# Editing a minibinder against a nucleotidyltransferase family protein

The target is a nucleotidyltransferase family protein from Bacteria candidate phyla.

Target sequence: MGPLSFLRSYEATMPNLFEEFRAVVGALTGAHVPYALCGGIAMSIHAHPRATVDIDFLAPPDAVTEIADALVPLGFVRRERAPTRLAEREVVMHQLTKIVPDDPEVLVLDVIEVRPGATARAWETRISAEWEGHPVTVVSRDGLIGLKRLRGSPQDIADITLLEGQA

Starting binder: SPDIKPLPEDEVFDLVDFRIDSNKIFDEEVERIENDPNPSEEAIKALEEFYKELLDLQRFLIKQFEFIAKARQ

The predicted pose of the binder on its target:
């Protein structure tokens, strides 16, 4: 028995996140709500597997409420405050949160509004793909590069290098 | 409990932010202990107490989310 036997298995957390992701995409698809995956899951689709615990979407501004409504039955609550502005004034982000019972994890789902500039270009070039055997809509490789240039963190720059090399 | 009252939404989400930030601290300590070939009993016990506090906060926040959902119906 290891010293941290009081914890749930760390490895069990990864399958639970995938089940939560699948439920989210299924709910959006079933409600005909437009979305495009970005962030860490898009990075995994276009380059190579990458651990992520967050779900990131692009969506048109008028779809944000539709996303929130579709995810209420799954236990997501939209944060009703001014949208978060990230490193660039051009990025408007909305947060949905789910508190998982009997698990210390908090699931965060971010919806980036489509606005003129890099987010609109990423939206207009979105593609159909598969992730873990399921059909999804995702930003293109070039769209993902454009989004990462908006923030430009050291990790974003490293990710751009990988995406441009098609590693 | 019949005595748990709803908080204002902004206070609930301040606690959610704190809860998320606490995960970073918790995960870092788990990794430190797992990488230590001879972890101290004090460190393990402190981490177990921290985990219990996080679960208590989790349960409180679930109740607060129920209040928010009802208020929005």

All structures and binding changes described here were predicted by computation, not observed in experiments.

## Step 1: Arg19→Met/Tyr51→Met

Arg19, in the binder's first helix, lay against target Pro104 and hydrogen-bonded to its backbone. Tyr51, in the second helix, touched target Phe6, Leu7 and Pro104. With both replaced, predicted binding was essentially unchanged, and the starting design remained the current lead.

Met19 met target Pro104 and Val106 without the hydrogen bond, while Met51 reached Phe6 and Tyr10. The new nonpolar contacts may have offset the losses.

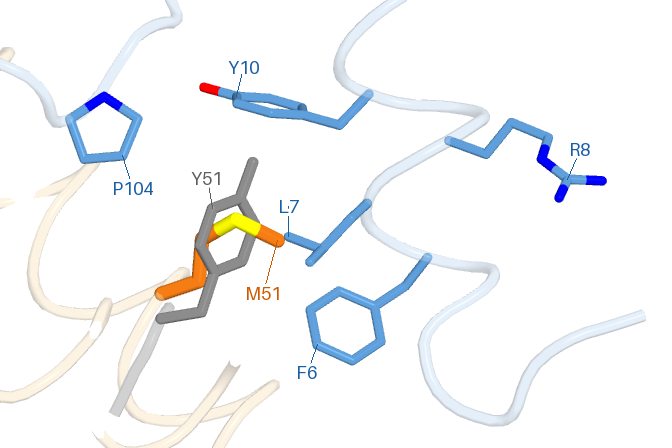
Tyr51→Met near target Phe6, Leu7, Tyr10 and Pro104, with the old side chain in gray, the new one in orange and target residues in blue. Each close-up shows one of several predicted models, with close polar atoms joined by dashes; the text goes by what most predictions agree on, which may be fewer bonds.

## Step 2: Leu55→Phe/Phe65→Gly

Both positions lie in the binder's second helix. Leu55 only grazed the target loop from Asp102 to Pro104, whereas Phe65 rested on target Val77, Thr97 and Ile99. The modelled interface deteriorated sharply, and the pair was dropped.

The variant could not be placed reliably on the target. Glycine removes the ring and tends to destabilize helices, a plausible cause, though the bulkier Phe55 may also have interfered.

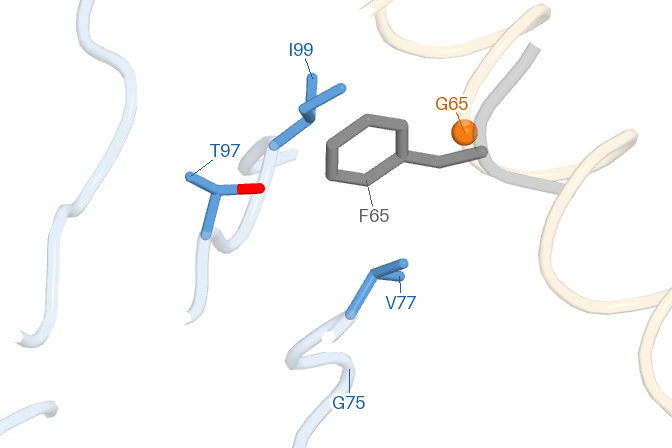
Phe65→Gly beside target Val77, Thr97 and Ile99.

## Step 3: Glu48→Arg/Phe65→Val

In the binder's second helix, Glu48 leaned on target Phe6, and Phe65 covered target Val77, Thr97 and Ile99. Predicted binding became much weaker, so neither edit was kept.

Arg48 still touched Phe6, but Val65 reached only Val77. Valine was probably too short to span the patch, although the two edits were not separated.

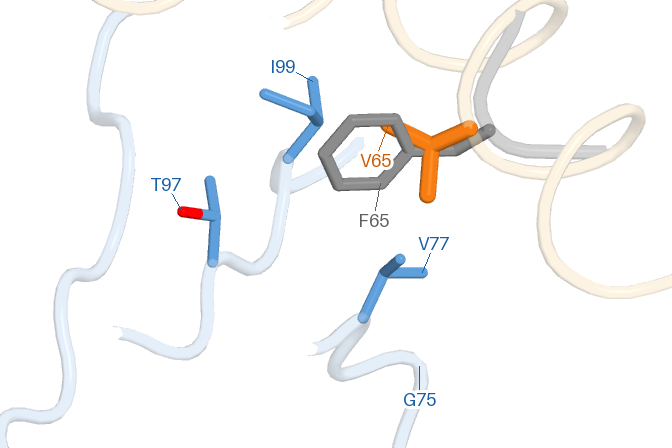
Phe65→Val facing target Val77, Thr97 and Ile99.

## Step 4: Glu34→Met

Glu34, late in the binder's first helix, lay against target Leu4. The modelled interaction stayed about as strong, leaving the current lead in place.

Met34 touched the same leucine. A nonpolar side chain might seem the better partner, but it found no additional contact.

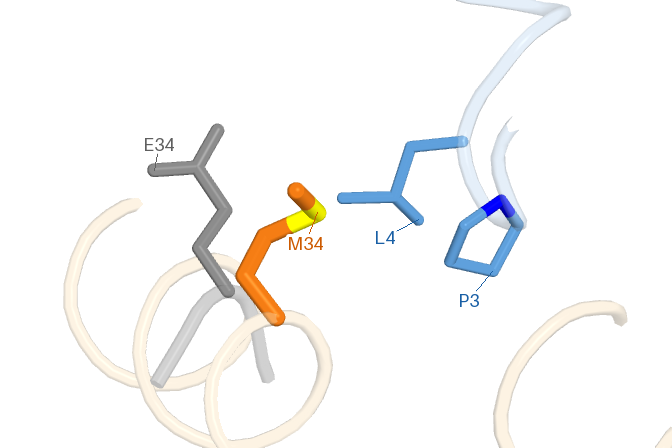
Glu34→Met near target Pro3 and Leu4.

## Step 5: Arg72→Tyr

Arg72, at the end of the binder's second helix, lay along target Glu80, formed a salt bridge with it and hydrogen-bonded to the backbone of target Arg78. The edit weakened predicted binding and was discarded.

Tyr72 made no lasting contact. Binder Glu9 picked up a hydrogen bond to the Glu80 backbone, which apparently did not compensate for the lost arginine interactions.

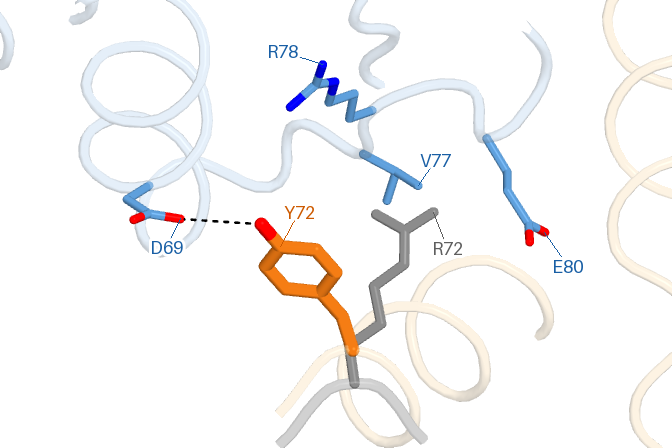
Arg72→Tyr near target Val77, Arg78 and Glu80.

## Step 6: Phe13→Ile/Gln58→Met

Phe13, in the binder's first helix, sat on target Val77 and Arg79. Gln58, in the second, touched target Ile99 and Pro104 and hydrogen-bonded to the backbone of Val100, Asp103 and Glu105. The modelled interaction got far weaker, and the current lead stood.

No dependable binding arrangement emerged. Methionine cannot reproduce an amide's hydrogen bonding, and isoleucine lacks phenylalanine's broad face, so either edit could have been responsible.

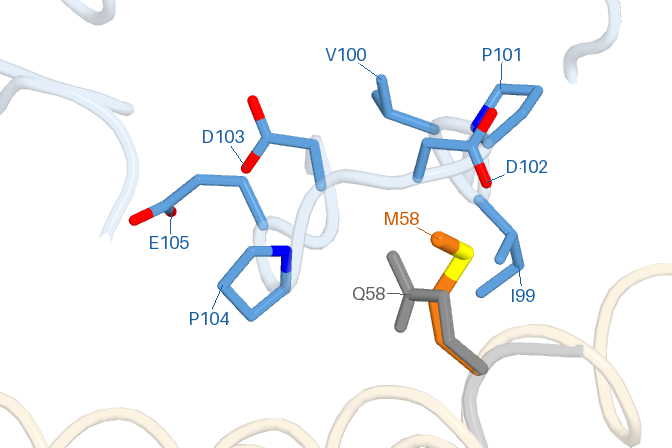
Gln58→Met beside target residues Ile99 to Glu105, with the variant overlaid on the earlier design's pose.

## Step 7: Asn23→Ile/Ile44→Leu

Asn23, in the binder's first helix, hydrogen-bonded to the backbone of target Pro104. Ile44, in the second, touched target Pro3. Predicted binding was weaker, and both edits were set aside.

Leu44 kept the Pro3 contact, while Ile23 lay against target Glu105, and binder Gln58 lost its bond to that residue's backbone. A nonpolar side chain may suit this polar spot poorly, though Leu44 could share the blame.

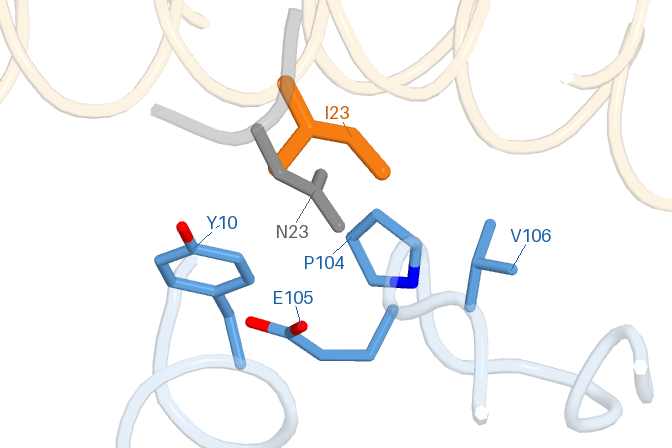
Asn23→Ile near target Pro104, Glu105 and Val106.

## Step 8: Arg19→Gln

This edit changed only binder Arg19, which touched target Pro104 and bonded to its backbone. The modelled interface improved, and the variant became the current lead.

Gln19 settled on target Val106, and binder Asn23 and Leu54 now pressed against Pro104. The shorter side chain may have let the loop sit more snugly. However, several hydrogen bonds disappeared, including those from binder Gln58 to target Asp103 and Glu105, so the contacts explain the gain only partly.

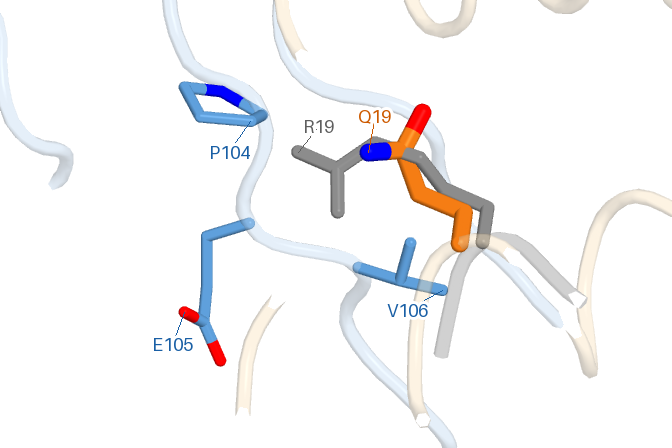
Arg19→Gln beside target Pro104, Glu105 and Val106.

## Step 9: Ile4→Val

Ile4, in the binder's N-terminal loop, had no regular contact with the target. Predicted binding hardly moved, and the edit was not adopted.

Val4 also stayed clear of the target, so trimming this side chain presumably mattered little.

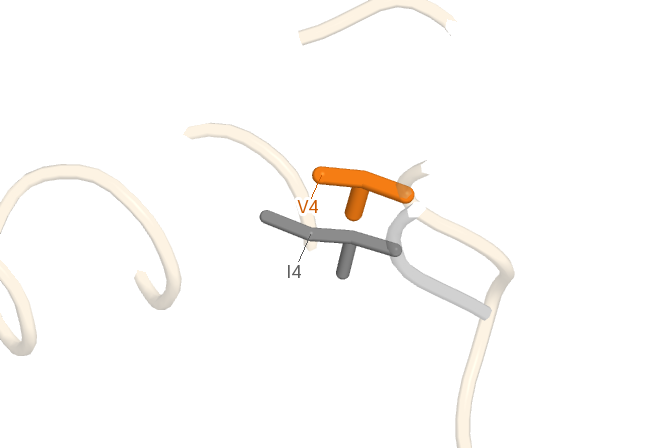
Ile4→Val, with no target residue close enough to draw.

## Step 10: Arg72→Gln

Binder Arg72 still held its salt bridge to target Glu80 and its hydrogen bond to the Arg78 backbone. With glutamine there, the modelled interaction got weaker, and arginine was retained.

Gln72 only brushed Arg78. Together with the tyrosine result, this suggested that hydrogen-bonding ability was insufficient without arginine's reach and positive charge.

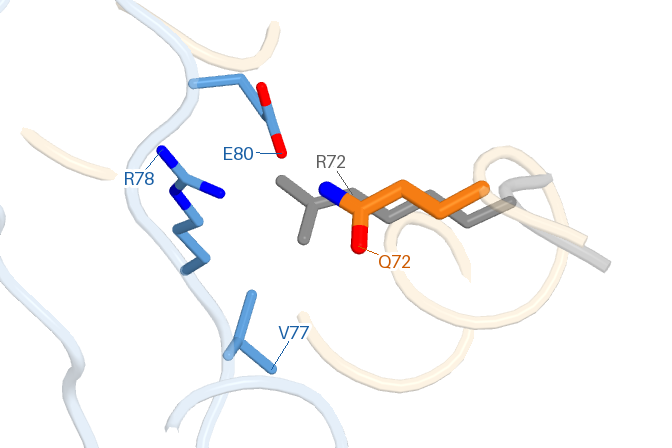
Arg72→Gln near target Val77, Arg78 and Glu80.

## Step 11: Glu48→Lys

The edit reversed the charge of binder Glu48, which rested against target Phe6. Predicted binding was stronger, making this the current lead.

Lys48 also lay on Phe6, and binder Gln58 regained its backbone bonds to target Asp103 and Glu105, while a few packing contacts elsewhere lapsed. Lysine's longer hydrocarbon stretch may suit the ring better than a carboxylate does. If so, the similar Arg48 was probably not the main problem in step 3.

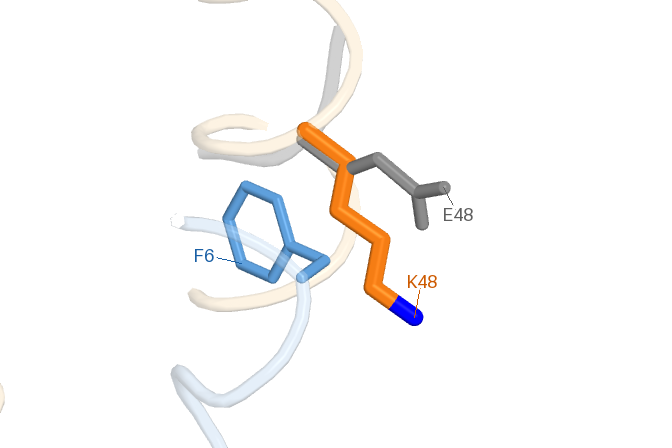
Glu48→Lys next to target Phe6.

## Step 12: Phe13→Ile/Phe26→Tyr

In the binder's first helix, Phe13 touched target Val77 and Arg79, and Phe26 touched target Leu7. The modelled interface deteriorated severely, and the pair was rejected.

The variant had no well-defined position on the target. Phe13→Ile had now appeared in two such results, which cast suspicion on it, but it was never tested alone, and the hydroxyl of Tyr26 may also have been unwelcome.

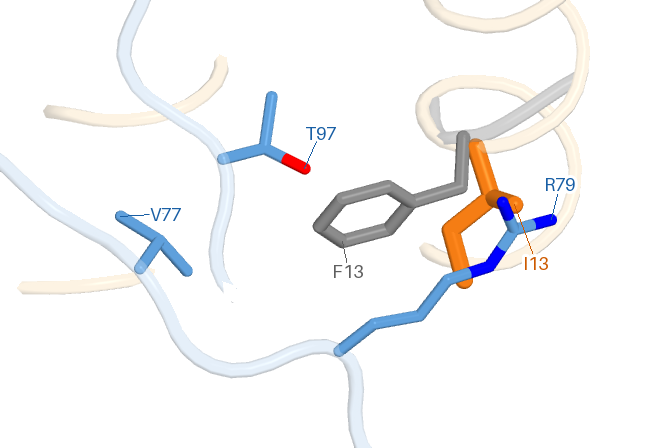
Phe13→Ile near target Val77, Arg79 and Thr97, with the variant overlaid on the earlier design's pose.

## Step 13: Lys48→Trp/Ile62→Leu

Along the binder's second helix, Lys48 met target Phe6, and Ile62 met target Ile99 and Pro101. The modelled interaction got stronger, and both edits joined Gln19 in the current lead.

Trp48 and Leu62 kept the same partners, and binder Phe26 gained a contact with target Tyr10. Tryptophan offers Phe6 a broad aromatic surface, and leucine generally suits a helix better than isoleucine. Either could account for the gain.

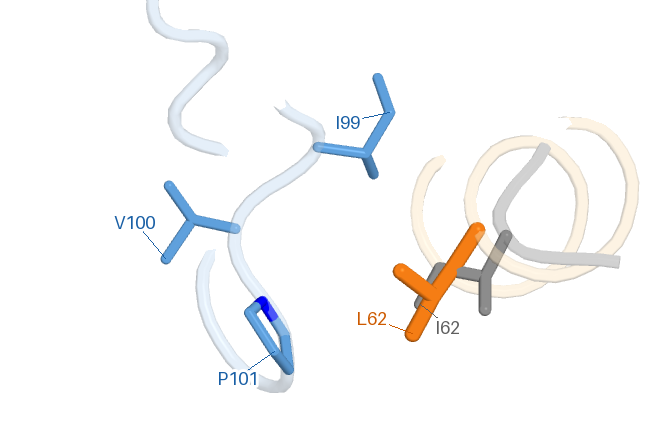
Ile62→Leu beside target Ile99, Val100 and Pro101.

## Step 14: Glu34→Asp/Arg72→Ile

In the current lead, binder Glu34 sat close to the like-charged target Glu11, while binder Arg72 engaged target Arg78 and Glu80. Predicted binding weakened, and the edits were not carried forward.

Asp34 touched target Leu7, but Ile72 found no stable partner. Given the earlier single edits at position 72, losing arginine was the likelier cause.

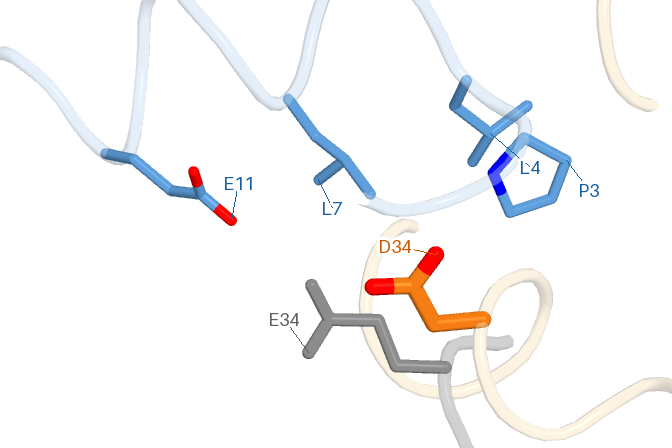
Glu34→Asp near target Pro3, Leu4, Leu7 and Glu11.

## Step 15: Asp56→Glu

Asp56, in the binder's second helix, made no persistent contact with the target. The modelled interface was neither better nor worse to any clear degree, so aspartate stayed.

Glu56 kept the same charge and likewise engaged nothing on the target, which probably explains the indifference.

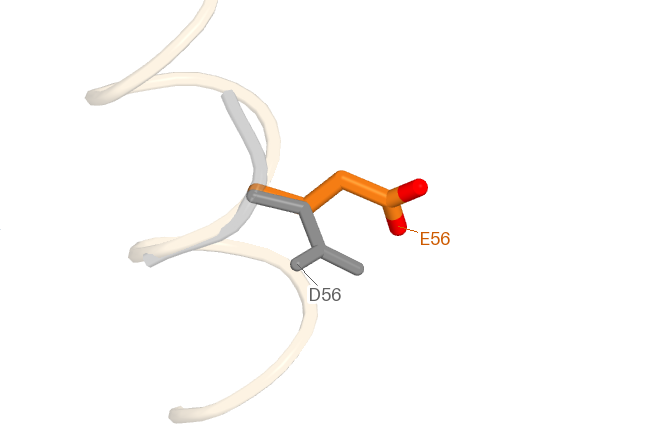
Asp56→Glu, with no target residue within drawing range.

## Step 16: Phe65→Leu

This time binder Phe65, lying across target Val77, Thr97 and Ile99, was changed alone. The modelled interaction got weaker, and the current lead kept its phenylalanine.

Leu65 reached Val77 and Ile99 but missed Thr97. This strand surface appeared to need a large, flat side chain, consistent with the paired edits that introduced valine and glycine here.

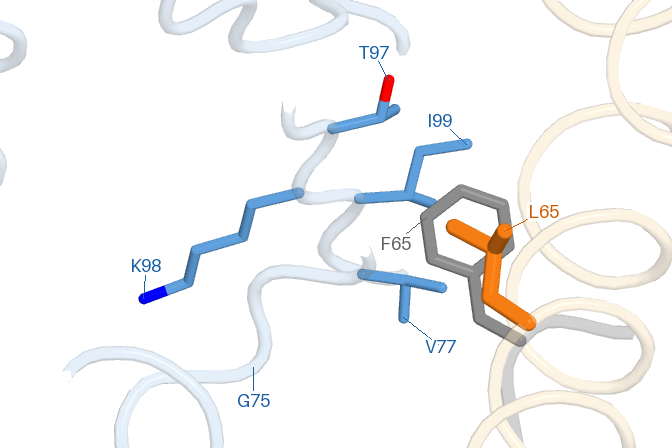
Phe65→Leu over target Val77, Thr97 and Ile99.

## Step 17: Asp27→Ile

Asp27, in the binder's first helix, hydrogen-bonded to target Tyr10. Predicted binding remained at about the same level, and the edit was left out.

Ile27 scarcely reached Tyr10, while binder Trp48 gained a contact with target Met1. The hydrogen bond seemed dispensable, perhaps because water could take its place.

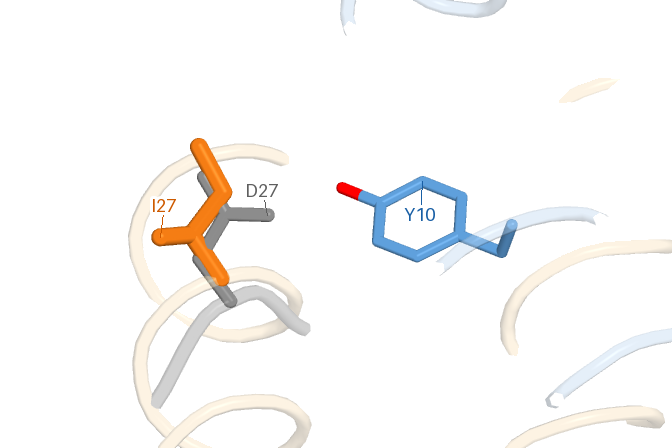
Asp27→Ile next to target Tyr10.

## Step 18: Asp21→Phe

Asp21, in the binder's first helix, had no consistent partner on the target. The modelled interface deteriorated, and the current lead was retained.

Phe21 did not engage the target either, yet binder Val30 lost target Leu7, Tyr51 lost Phe6, and Gln58 lost its bond to the Asp103 backbone. The ring may have disturbed the binder's own packing, but the contacts gave no direct explanation.

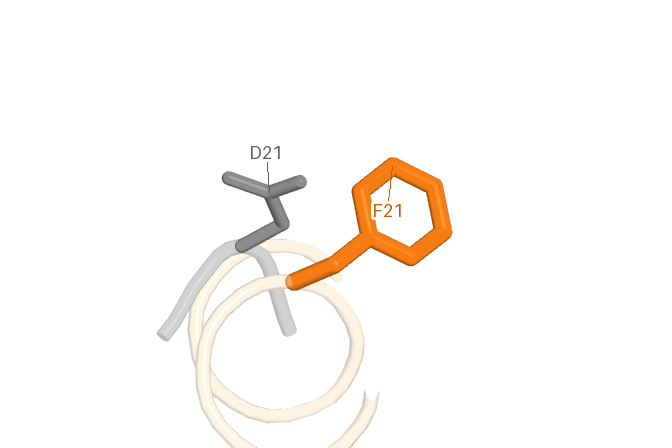
Asp21→Phe, with no target residue near enough to show.

## The resulting design

The best design came from step 13 and differed from the start by Arg19→Gln/Glu48→Trp/Ile62→Leu. Its predicted binding was much stronger than the starting design's, and its interface was modelled with confidence.

Final binder: SPDIKPLPEDEVFDLVDFQIDSNKIFDEEVERIENDPNPSEEAIKALWEFYKELLDLQRFLLKQFEFIAKARQ

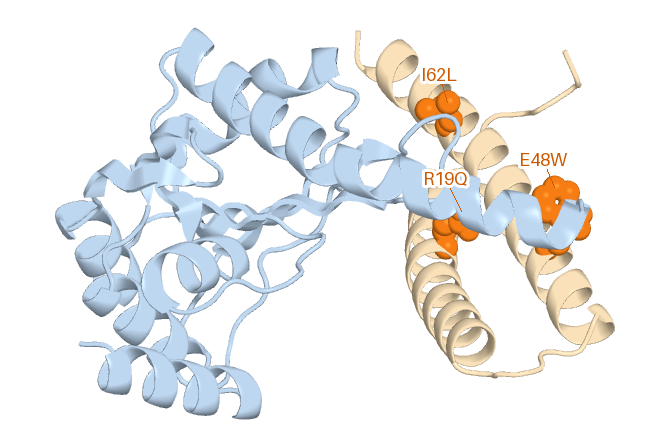
The whole final complex, with the target in pale blue, the binder in pale orange and side chains that differ from the start as orange spheres.

## What this target wants from a binder

The predictions favored a large aromatic residue at binder position 65, spanning target Val77, Thr97 and Ile99, with nonpolar Leu61 and Leu62 also covering Ile99. They favored arginine at position 72 to engage target Glu80 and the Arg78 backbone. Single edits supported Phe65 and Arg72 directly. Nearby, binder Phe13 lay on target Arg79, which also formed a salt bridge with binder Asp17.

Along the target loop from Val100 to Glu105, the favored designs offered amides to the backbone through Gln58 and Asn23. The evidence for these two, as for Phe13, came only from paired edits. At position 19, beside target Val106, glutamine was preferred to arginine.

Against the target's N-terminal helix, the predictions favored nonpolar surface from binder Phe26, Val30, Ile44, Leu47 and Tyr51. Position 48, over target Phe6, did better with lysine than glutamate, and better again with tryptophan accompanied by Leu62. Binder positions 4, 27, 34 and 56 tolerated the single edits tried.

The predictions argued against shrinking Phe65, replacing Arg72 or putting a bulky ring at position 21, and more tentatively against losing the ring at 13 or the amides at 23 and 58.